# A two-helix minibinder against a plant Exo70 protein

A phenylalanine lies in the middle of this binding site, on a helical surface where leucines and other nonpolar side chains are bordered by charged ones. The target is an exocyst subunit Exo70 family protein from flowering plants (Mesangiospermae), possibly just one domain of it, and the binder has 63 residues. All structures and binding outcomes described here come from computation, not measurement.

Target sequence: MDALRQRAVFVKESLHKSQTITDNMVSILGSFDHRLSALETAMRPTQIKTHSIRSAHDNIDKTLKAAEGILSQFDQTRMAEAKILRGPHEDLESYLEAIDQLRANVRFFSSNKSFKSSEGIINHANNLLAKAMTKLEEEFKHLLTNYRIHQAYEI

Starting binder: MKELIEELDSFEEKFLDLMRLFRRALKGGNSEEAEKIAEELEEVLIKLQKIAVAMKKYIKENS

Structure prediction before any mutation:
């Protein structure tokens, strides 16, 4: 068991960067599968009480709304990542908005740590934030240097 | 640790806000405002560095 676990950990770590998004979607689908199984059982042709059917409907509705919320946050993180990869130089306001969105996403997933994939999402977002803040510091230094050089030549 | 995270979040927000103001001051040609904001940005970056060092030290001592 320990040797097989060590091999599994090594392989998992080698694939981790390329599969974080897929793992999050697999976890969401697993939650749907559990909820659909409960609905299928409740809707069998056996005697089903009216309140049991309403409870199954409520559970499905809550699961779908939770999944929609998580997928929306995931899509917002991907859009923010694209803006950060472009860098702050061309459109600083769009870049700053992307950082604000990542900070909000980290807060969201930190509040919902019961979701199995939250730790991986938080780690990815924090790594991206660190890169984004470093690039923003570099942009500040670039803008300041150019501005001070320009001012020196005007004297 | 909780206090460090809150302090980090506060100074990150200030950094973003000051960058918006700095870019606007540069576009407007307002040299006095641009230099004032640049000084505040340098101070915020120093504080962010100190917070990051304190967080790394805390993690190392409690791991």
């Amino acid at each position: 068991m320990d040797a097989l676990r060590q091999r599994a950990v090594f392989v998992k770590e080698s694939l981790h960067k390329s599969q974080t998004i897929t793992d999050n979607m697999v976890s969401i689908l697993g939650s749907f599968d559990h909820r659909l199984s409960a609905l299928e059982t409740a809707m069998r042709p056996t005697q089903i009480k009216t309140h049991s059917i309403r409870s199954a409907h409520d559970n499905i509705d809550k699961t779908l709304k939770a999944a929609e919320g998580i997928l929306s946050q995931f899509d917002q993180t991907r859009m923010a990542e694209a803006k950060i990869l472009r860098g702050p130089h061309e459109d600083l306001e769009s870049y700053l908005e992307a950082i604000d969105q990542l900070r909000a996403n980290v807060r969201f997933f930190s509040s919902n740590k019961s979701f199995k994939s939250s730790e991986g999402i938080i780690n990815h977002a924090n790594n991206l934030l660190a890169k984004a803040m470093t690039k923003l510091e570099e942009e500040f230094k670039h803008l300041l240097t150019n501005y001070r050089i320009h001012q020196a030549y005007e004297i | 640790m909780k206090e460090l995270i809150e302090e980090l979040d506060s100074f990150e927000e200030k950094f973003l806000d000051l960058m918006r103001l700095f870019r606007r001051a540069l576009k407007g040609g307002n040299s006095e405002e641009a230099e004032k904001i640049a000084e505040e940005l340098e101070e915020v970056l120093i504080k962010l560095q100190k917070i990051a060092v304190a967080m790394k030290k805390y993690i190392k001592e409690n791991s």

The binder's first helix runs along the site, from the target's Arg103 and Arg107 at one end to its Tyr147 at the other. The second helix returns alongside, and both touch the target's Phe140. Every mutation is in the binder, and each mutant is made from and compared with the baseline, the leading design at that point.

## 1. p.Leu26Ala

With p.Leu26Ala, the design is a much poorer predicted binder, and the mutation is dropped. Leu26, late in the binder's first helix, rests against the target's Leu143 and Tyr147. The alanine mutant yields no reliable binding arrangement, so its contacts cannot be read. A lone methyl group probably cannot cover the nonpolar surface that leucine reaches.

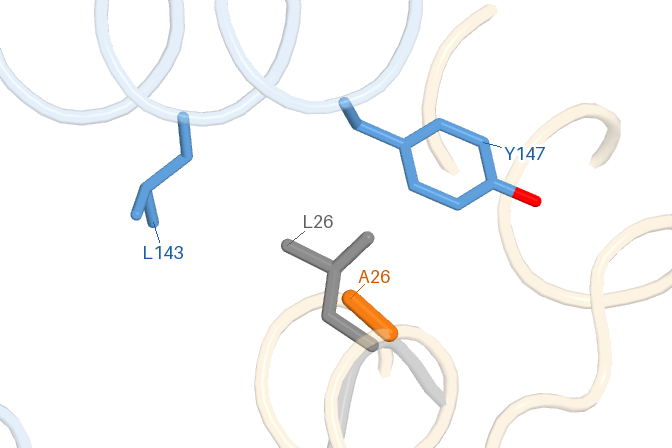
The p.Leu26Ala mutant laid onto the baseline's pose, with the old side chain gray, the new one orange and the target's Leu143 and Tyr147 blue. Only one of the repeated predictions is pictured each time, with dashes for its possible hydrogen bonds; the text follows the consensus of the predictions, so the two can differ.

## 2. p.Glu12Asp and p.Glu13Gln

Together, p.Glu12Asp and p.Glu13Gln leave the prediction essentially level, and the baseline stays. On the first helix, Glu12 forms a salt bridge with the target's Arg103 and lies against its Met133; the shorter aspartate keeps only the methionine contact. Glu13 merely grazes Arg103, whereas glutamine leans on it and forms a hydrogen bond.

That gain may offset the missing salt bridge. Binder Leu16 also leaves target Leu96, and binder Ser31 loses its hydrogen bond to target Gln151, without an evident net cost.

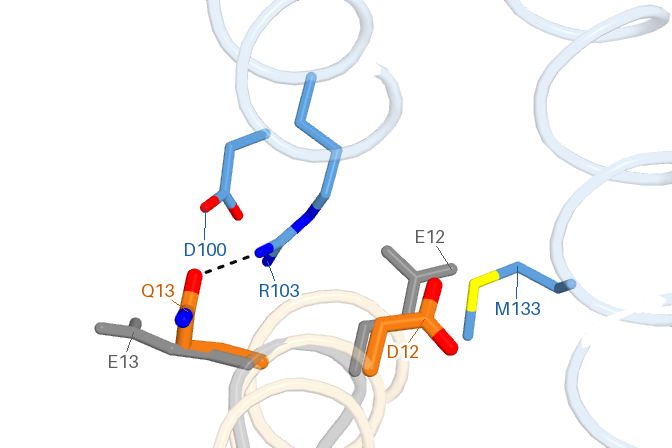
Mutations p.Glu12Asp and p.Glu13Gln near the target's Asp100, Arg103 and Met133.

## 3. p.Phe15Lys

The modelled interaction gets far weaker with p.Phe15Lys, which is not kept. Phe15 projects from the first helix onto the target's Met133, Leu136 and Glu137. Lysine might seem a good partner for that glutamate, but no dependable complex emerges. The likely problem is that a flexible, charged chain replaces a broad ring in a largely hydrophobic spot.

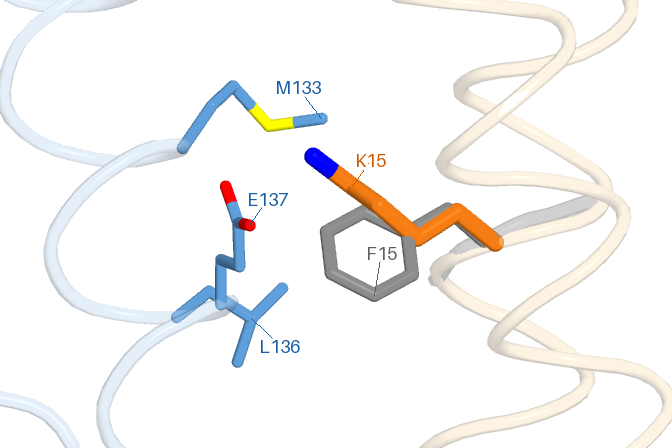
The p.Phe15Lys mutant overlaid on the baseline's pose beside the target's Met133, Leu136 and Glu137.

## 4. p.Arg20Leu and p.Leu26Met

The mutant carrying p.Arg20Leu and p.Leu26Met comes out behind in the prediction and is set aside. Binder Arg20, on the first helix, forms salt bridges with the target's Glu93 and Asp100 while lying across its Leu96. Leucine touches Glu93 and Leu96 but offers no charge, although binder Arg24 now pairs with Glu93.

Met26 keeps the target's Tyr147 but loses Leu143, and binder Ser31 gives up its hydrogen bonds to Tyr147 and Gln151. Either mutation could account for the decline.

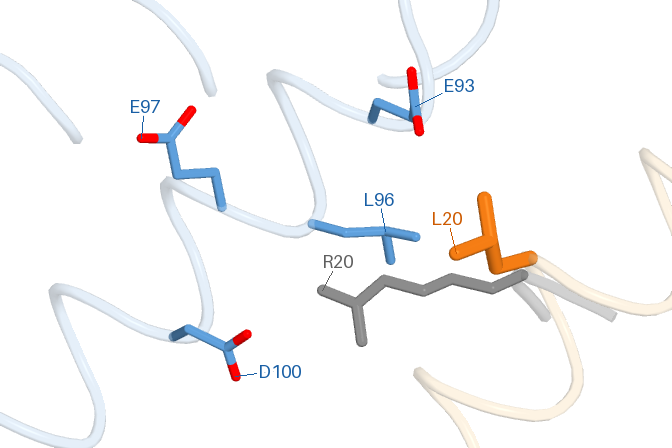
Mutation p.Arg20Leu among the target's Glu93, Leu96, Glu97 and Asp100.

## 5. p.Phe15Arg and p.Leu41Tyr

Combining p.Phe15Arg with p.Leu41Tyr gives a far poorer predicted binder, so neither is retained. Arg15 makes a salt bridge with the target's Glu137 but abandons the phenylalanine's contacts with Met133 and Leu136. On the second helix, Tyr41 touches the target's Phe140, as leucine does.

Elsewhere, binder Leu45 leaves Phe140, binder Glu12 loses its bridge to Arg103, and binder Glu13 comes close to the like-charged target Asp100. The tyrosine's share is unknown, but the lysine and arginine results both suggest that charge cannot replace nonpolar packing at position 15.

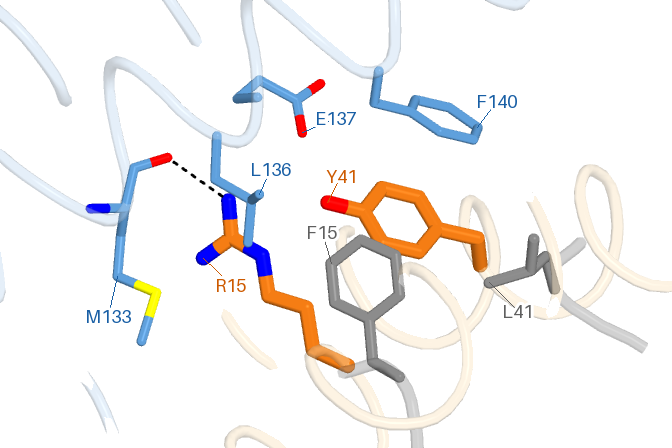
Mutations p.Phe15Arg and p.Leu41Tyr with the target's Met133, Leu136, Glu137 and Phe140.

## 6. p.Arg20Asn

Mutation p.Arg20Asn falls far behind in the prediction and is discarded. No trustworthy placement of the binder is found. Asparagine is short and neutral, so it presumably can neither pair with the target's Glu93 and Asp100 as arginine does nor cover Leu96 well. The leucine in mutant 4 at least keeps that nonpolar contact, which may help explain its milder decline.

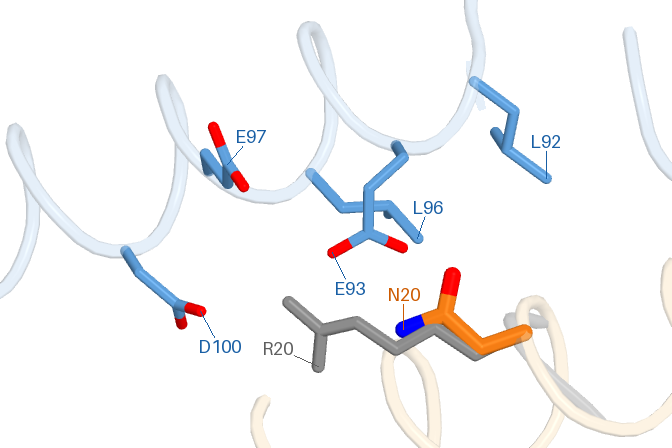
The p.Arg20Asn mutant set on the baseline's pose near the target's Leu92, Glu93, Leu96, Glu97 and Asp100.

## 7. p.Arg23Met and p.Glu35His

With p.Arg23Met and p.Glu35His, the modelled interaction weakens greatly, and the baseline is unchanged. Methionine preserves the contact that first-helix Arg23 makes with the target's Leu92. On the second helix, Glu35 forms a salt bridge with the target's Arg148, whereas histidine only brushes Tyr147.

Binder Phe15 also loses target Glu137 and binder Phe22 loses target Leu144, while binder Leu16 gains Arg103. The missing salt bridge is a plausible cause, though neither mutation is tested alone.

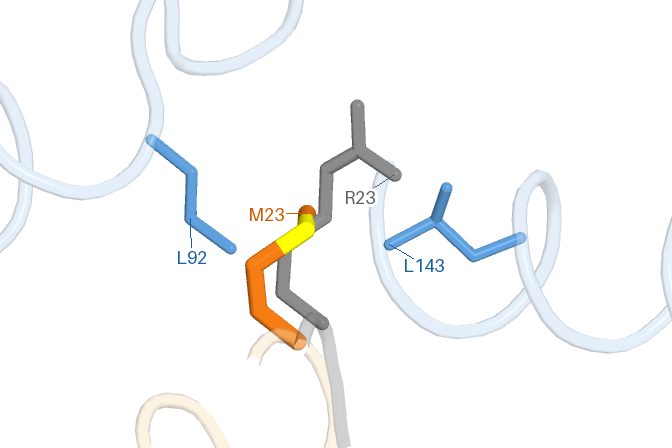
Mutation p.Arg23Met beside the target's Leu92 and Leu143.

## 8. p.Phe22Tyr and p.Leu45Met

The pair p.Phe22Tyr and p.Leu45Met makes a poorer predicted binder and is not adopted. Phe22, on the first helix, nestles against the target's Phe140, Leu143 and Leu144. Tyrosine loses Leu144, perhaps because its hydroxyl sits awkwardly in such nonpolar surroundings.

On the second helix, Met45 keeps leucine's contacts with the target's Glu137 and Phe140. Further away, binder Glu12 slips off Met133 and binder Leu16 off Leu96. The fit appears looser, but the effects of the two mutations cannot be separated.

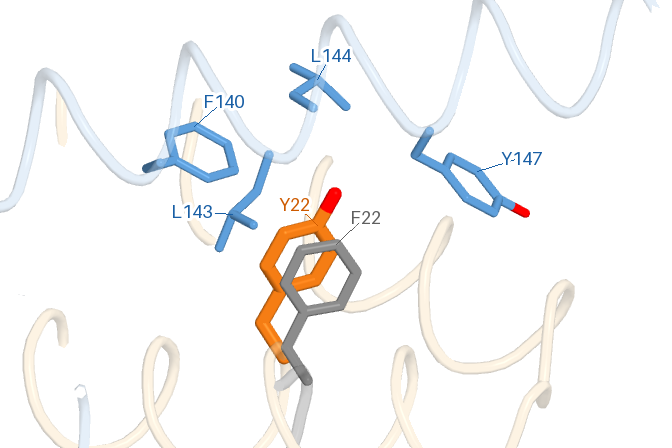
Mutation p.Phe22Tyr with the target's Phe140, Leu143, Leu144 and Tyr147.

## 9. p.Met19Trp and p.Leu45Lys

Introducing p.Met19Trp and p.Leu45Lys puts the design far behind in the prediction, and both are dropped. Binder Met19 sits at the center of the interface, reaching the target's Leu92, Leu136 and Phe140, while binder Leu45 lies on Glu137 and Phe140. The mutant has no convincing bound arrangement. Rigid tryptophan may crowd a space that suits flexible methionine, and lysine may bring unwelcome charge beside Phe140.

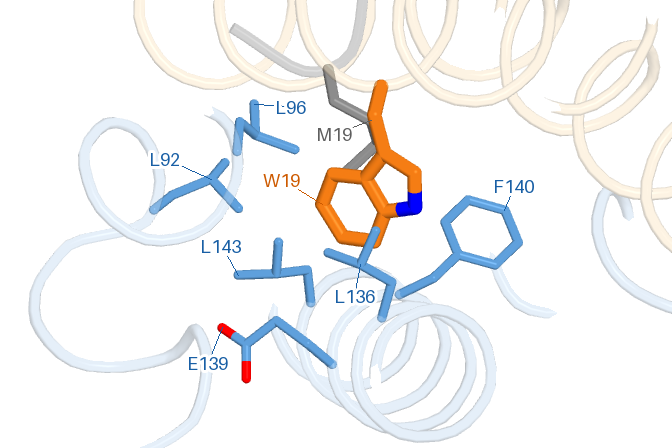
Mutation p.Met19Trp amid the target's Leu92, Leu96, Leu136, Glu139, Phe140 and Leu143.

## 10. p.Leu41Ile

With p.Leu41Ile, the design is a better predicted binder and becomes the new baseline. Both side chains reach from the second helix to the target's Phe140, so the contacts do not explain the gain. Isoleucine has the same size and hydrophobic character as leucine but branches nearer the backbone. That shape may sit more snugly against the ring or between the binder's helices.

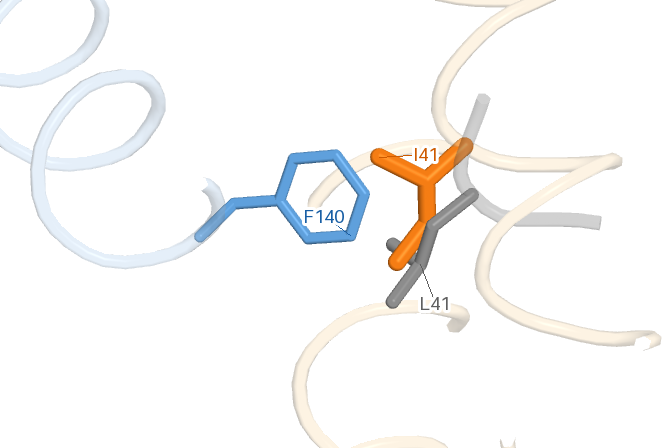
Mutation p.Leu41Ile next to the target's Phe140.

## 11. p.Phe22His and p.Leu26Val

The modelled interaction becomes much weaker with p.Phe22His and p.Leu26Val, and the Ile41 baseline stands. The original residues jointly cover the target's Phe140, Leu143, Leu144 and Tyr147; the mutant cannot be placed with confidence. Histidine is smaller and more polar than phenylalanine, and valine is shorter than leucine, so both probably thin the same hydrophobic patch.

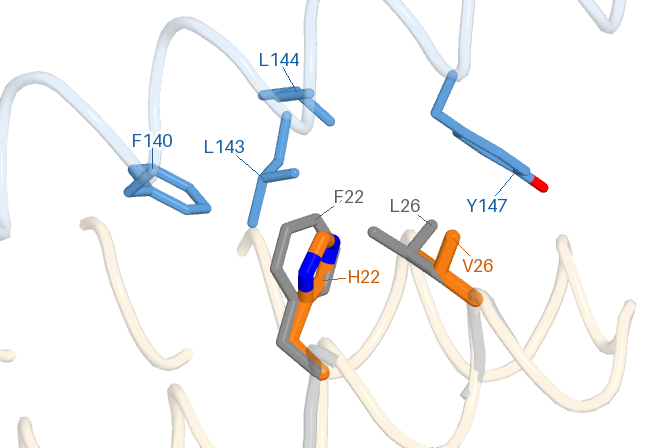
Mutations p.Phe22His and p.Leu26Val overlaid on the baseline's pose by the target's Phe140, Leu143, Leu144 and Tyr147.

## 12. p.Arg20Asn and p.Leu26Pro

A much poorer predicted binder results from p.Arg20Asn with p.Leu26Pro, and neither is carried forward. No credible complex is obtained. Asparagine removes the charge that pairs with the target's Glu93 and Asp100, a change already costly alone in mutant 6. Proline lacks leucine's reach toward Leu143 and Tyr147 and may distort the first helix, but its own cost cannot be judged here.

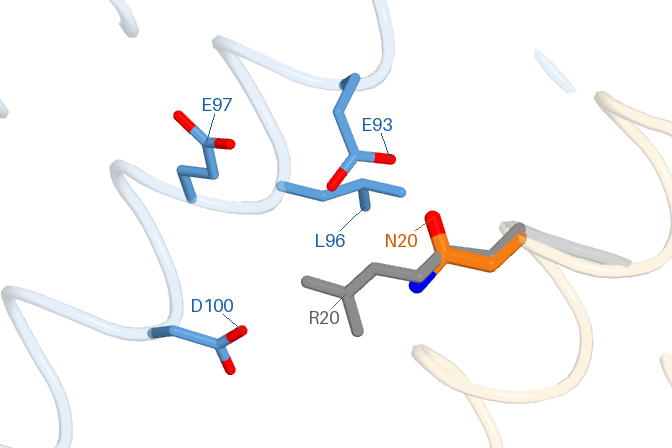
Mutation p.Arg20Asn laid onto the baseline's pose near the target's Glu93, Leu96, Glu97 and Asp100.

## 13. p.Glu12Trp and p.Leu45Tyr

The mutant with p.Glu12Trp and p.Leu45Tyr trails far behind in the prediction and is not kept. In this baseline, binder Glu12 lies against the target's Met133; tryptophan spreads over Ile99, Arg103 and Leu129 as well. Tyr45 keeps the target's Glu137 but trades Phe140 for Met133, which binder Leu48 also touches.

Meanwhile, binder Phe15 loses Met133 and binder Ser31 loses a hydrogen bond to Tyr147. The large rings may be displacing better-fitting groups, so wider contact need not mean a better interface.

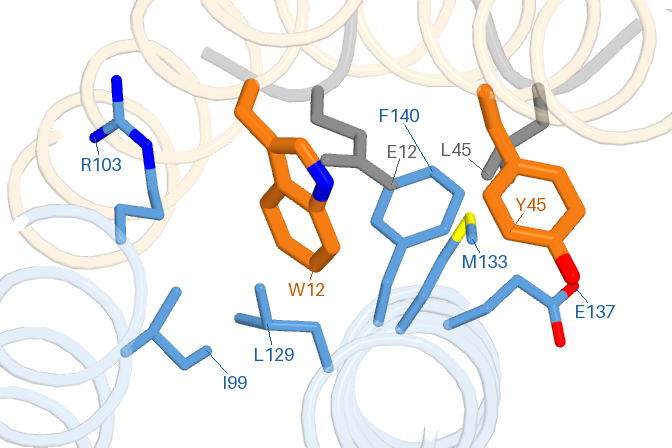
Mutations p.Glu12Trp and p.Leu45Tyr with the target's Ile99, Arg103, Leu129, Met133, Glu137 and Phe140.

## 14. p.Leu26Tyr and p.Glu35Trp

Under p.Leu26Tyr and p.Glu35Trp, the modelled interaction weakens sharply, leaving the baseline in place. Binder Leu26 and Glu35 both touch the target's Tyr147, with the leucine also meeting Leu143 and the glutamate pairing with Arg148. The mutant's position on the target is unresolved. Two bulky rings could crowd this end of the site, and tryptophan, like histidine earlier, cannot supply the negative charge.

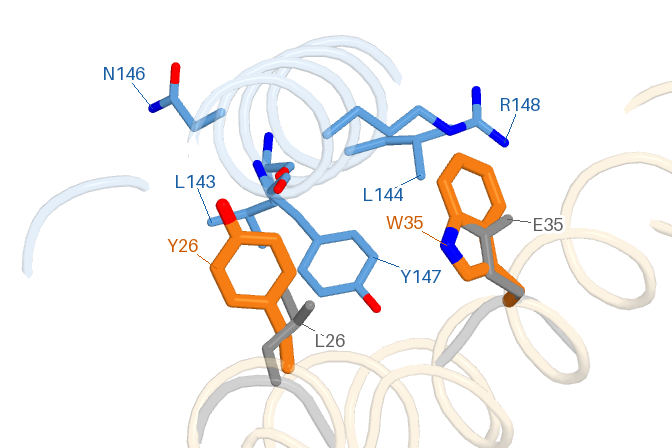
Mutations p.Leu26Tyr and p.Glu35Trp set on the baseline's pose near the target's Leu143, Leu144, Asn146, Tyr147 and Arg148.

## 15. p.Ala34Val and p.Val53Ile

Together, p.Ala34Val and p.Val53Ile come out ahead in the prediction, and both join Ile41 in the baseline. Ala34, on the second helix, scarcely reaches the target's Tyr147 in the preceding design, whereas valine settles against it. Position 53 has no consistent target contact with either side chain.

The gain comes even though binder Ser31 loses its hydrogen bonds to Tyr147 and binder Glu35 moves off that residue. Added nonpolar contact from Val34 is a reasonable explanation, but Ile53 might contribute through the binder's own fold.

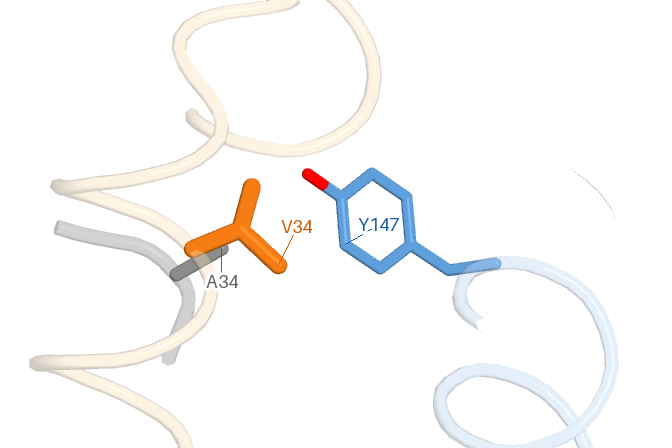
Mutation p.Ala34Val beside the target's Tyr147.

## 16. p.Ser31Asp

Mutation p.Ser31Asp makes no appreciable difference to the prediction, so serine stays. Near the start of the second helix, Ser31 now only skims the target's Tyr147 and Gln151. Aspartate forms hydrogen bonds with both and rests against the tyrosine. At this edge of the interface, such bonds may do little more than replace bonds to water.

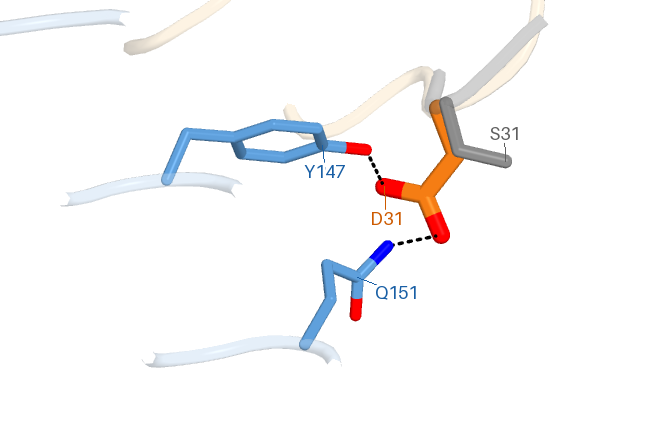
Mutation p.Ser31Asp with the target's Tyr147 and Gln151.

## The resulting design

The best design is mutant 15, which carries p.Ala34Val, p.Leu41Ile and p.Val53Ile. It is a far better predicted binder than the starting design, and its interface is modelled with confidence.

Final binder: MKELIEELDSFEEKFLDLMRLFRRALKGGNSEEVEKIAEEIEEVLIKLQKIAIAMKKYIKENS

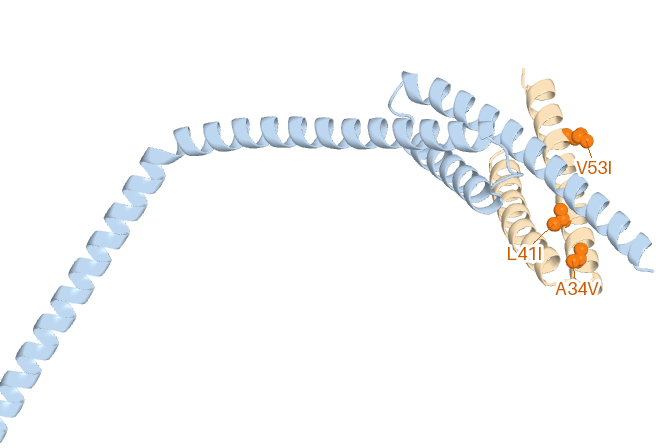
The whole final complex, with the target pale blue, the binder pale orange and the side chains that differ from the start as orange spheres.

## What this target wants from a binder

The predictions favor a closely fitted hydrophobic center. The binder's first helix supplies Phe15 for the target's Met133 and Leu136, Met19 for the space between Leu92 and Phe140, and Phe22 and Leu26 for the patch running from Phe140 to Tyr147. The second helix supplies medium-sized aliphatic groups: Ile41 and Leu45 on Phe140, and Val34 on Tyr147. Single mutations directly support the choices at 15, 26 and 41; the other positions rest on paired changes.

Around this center, the predictions favor complementary charge, most clearly binder Arg20 facing the target's Glu93 and Asp100, and probably binder Glu35 facing Arg148. Binder Asp9, Glu12 and Glu13 meet the target's Arg103, with some apparent freedom at 12 and 13, while extra hydrogen bonds from position 31 bring no clear benefit.

The changes to avoid, by these predictions, are positive charge at binder position 15, shortening Leu26 and neutralizing Arg20. Larger aromatic replacements also warrant caution, since every mutant containing one falls behind. The computed gains come from small adjustments to nonpolar shape that leave the main contacts intact.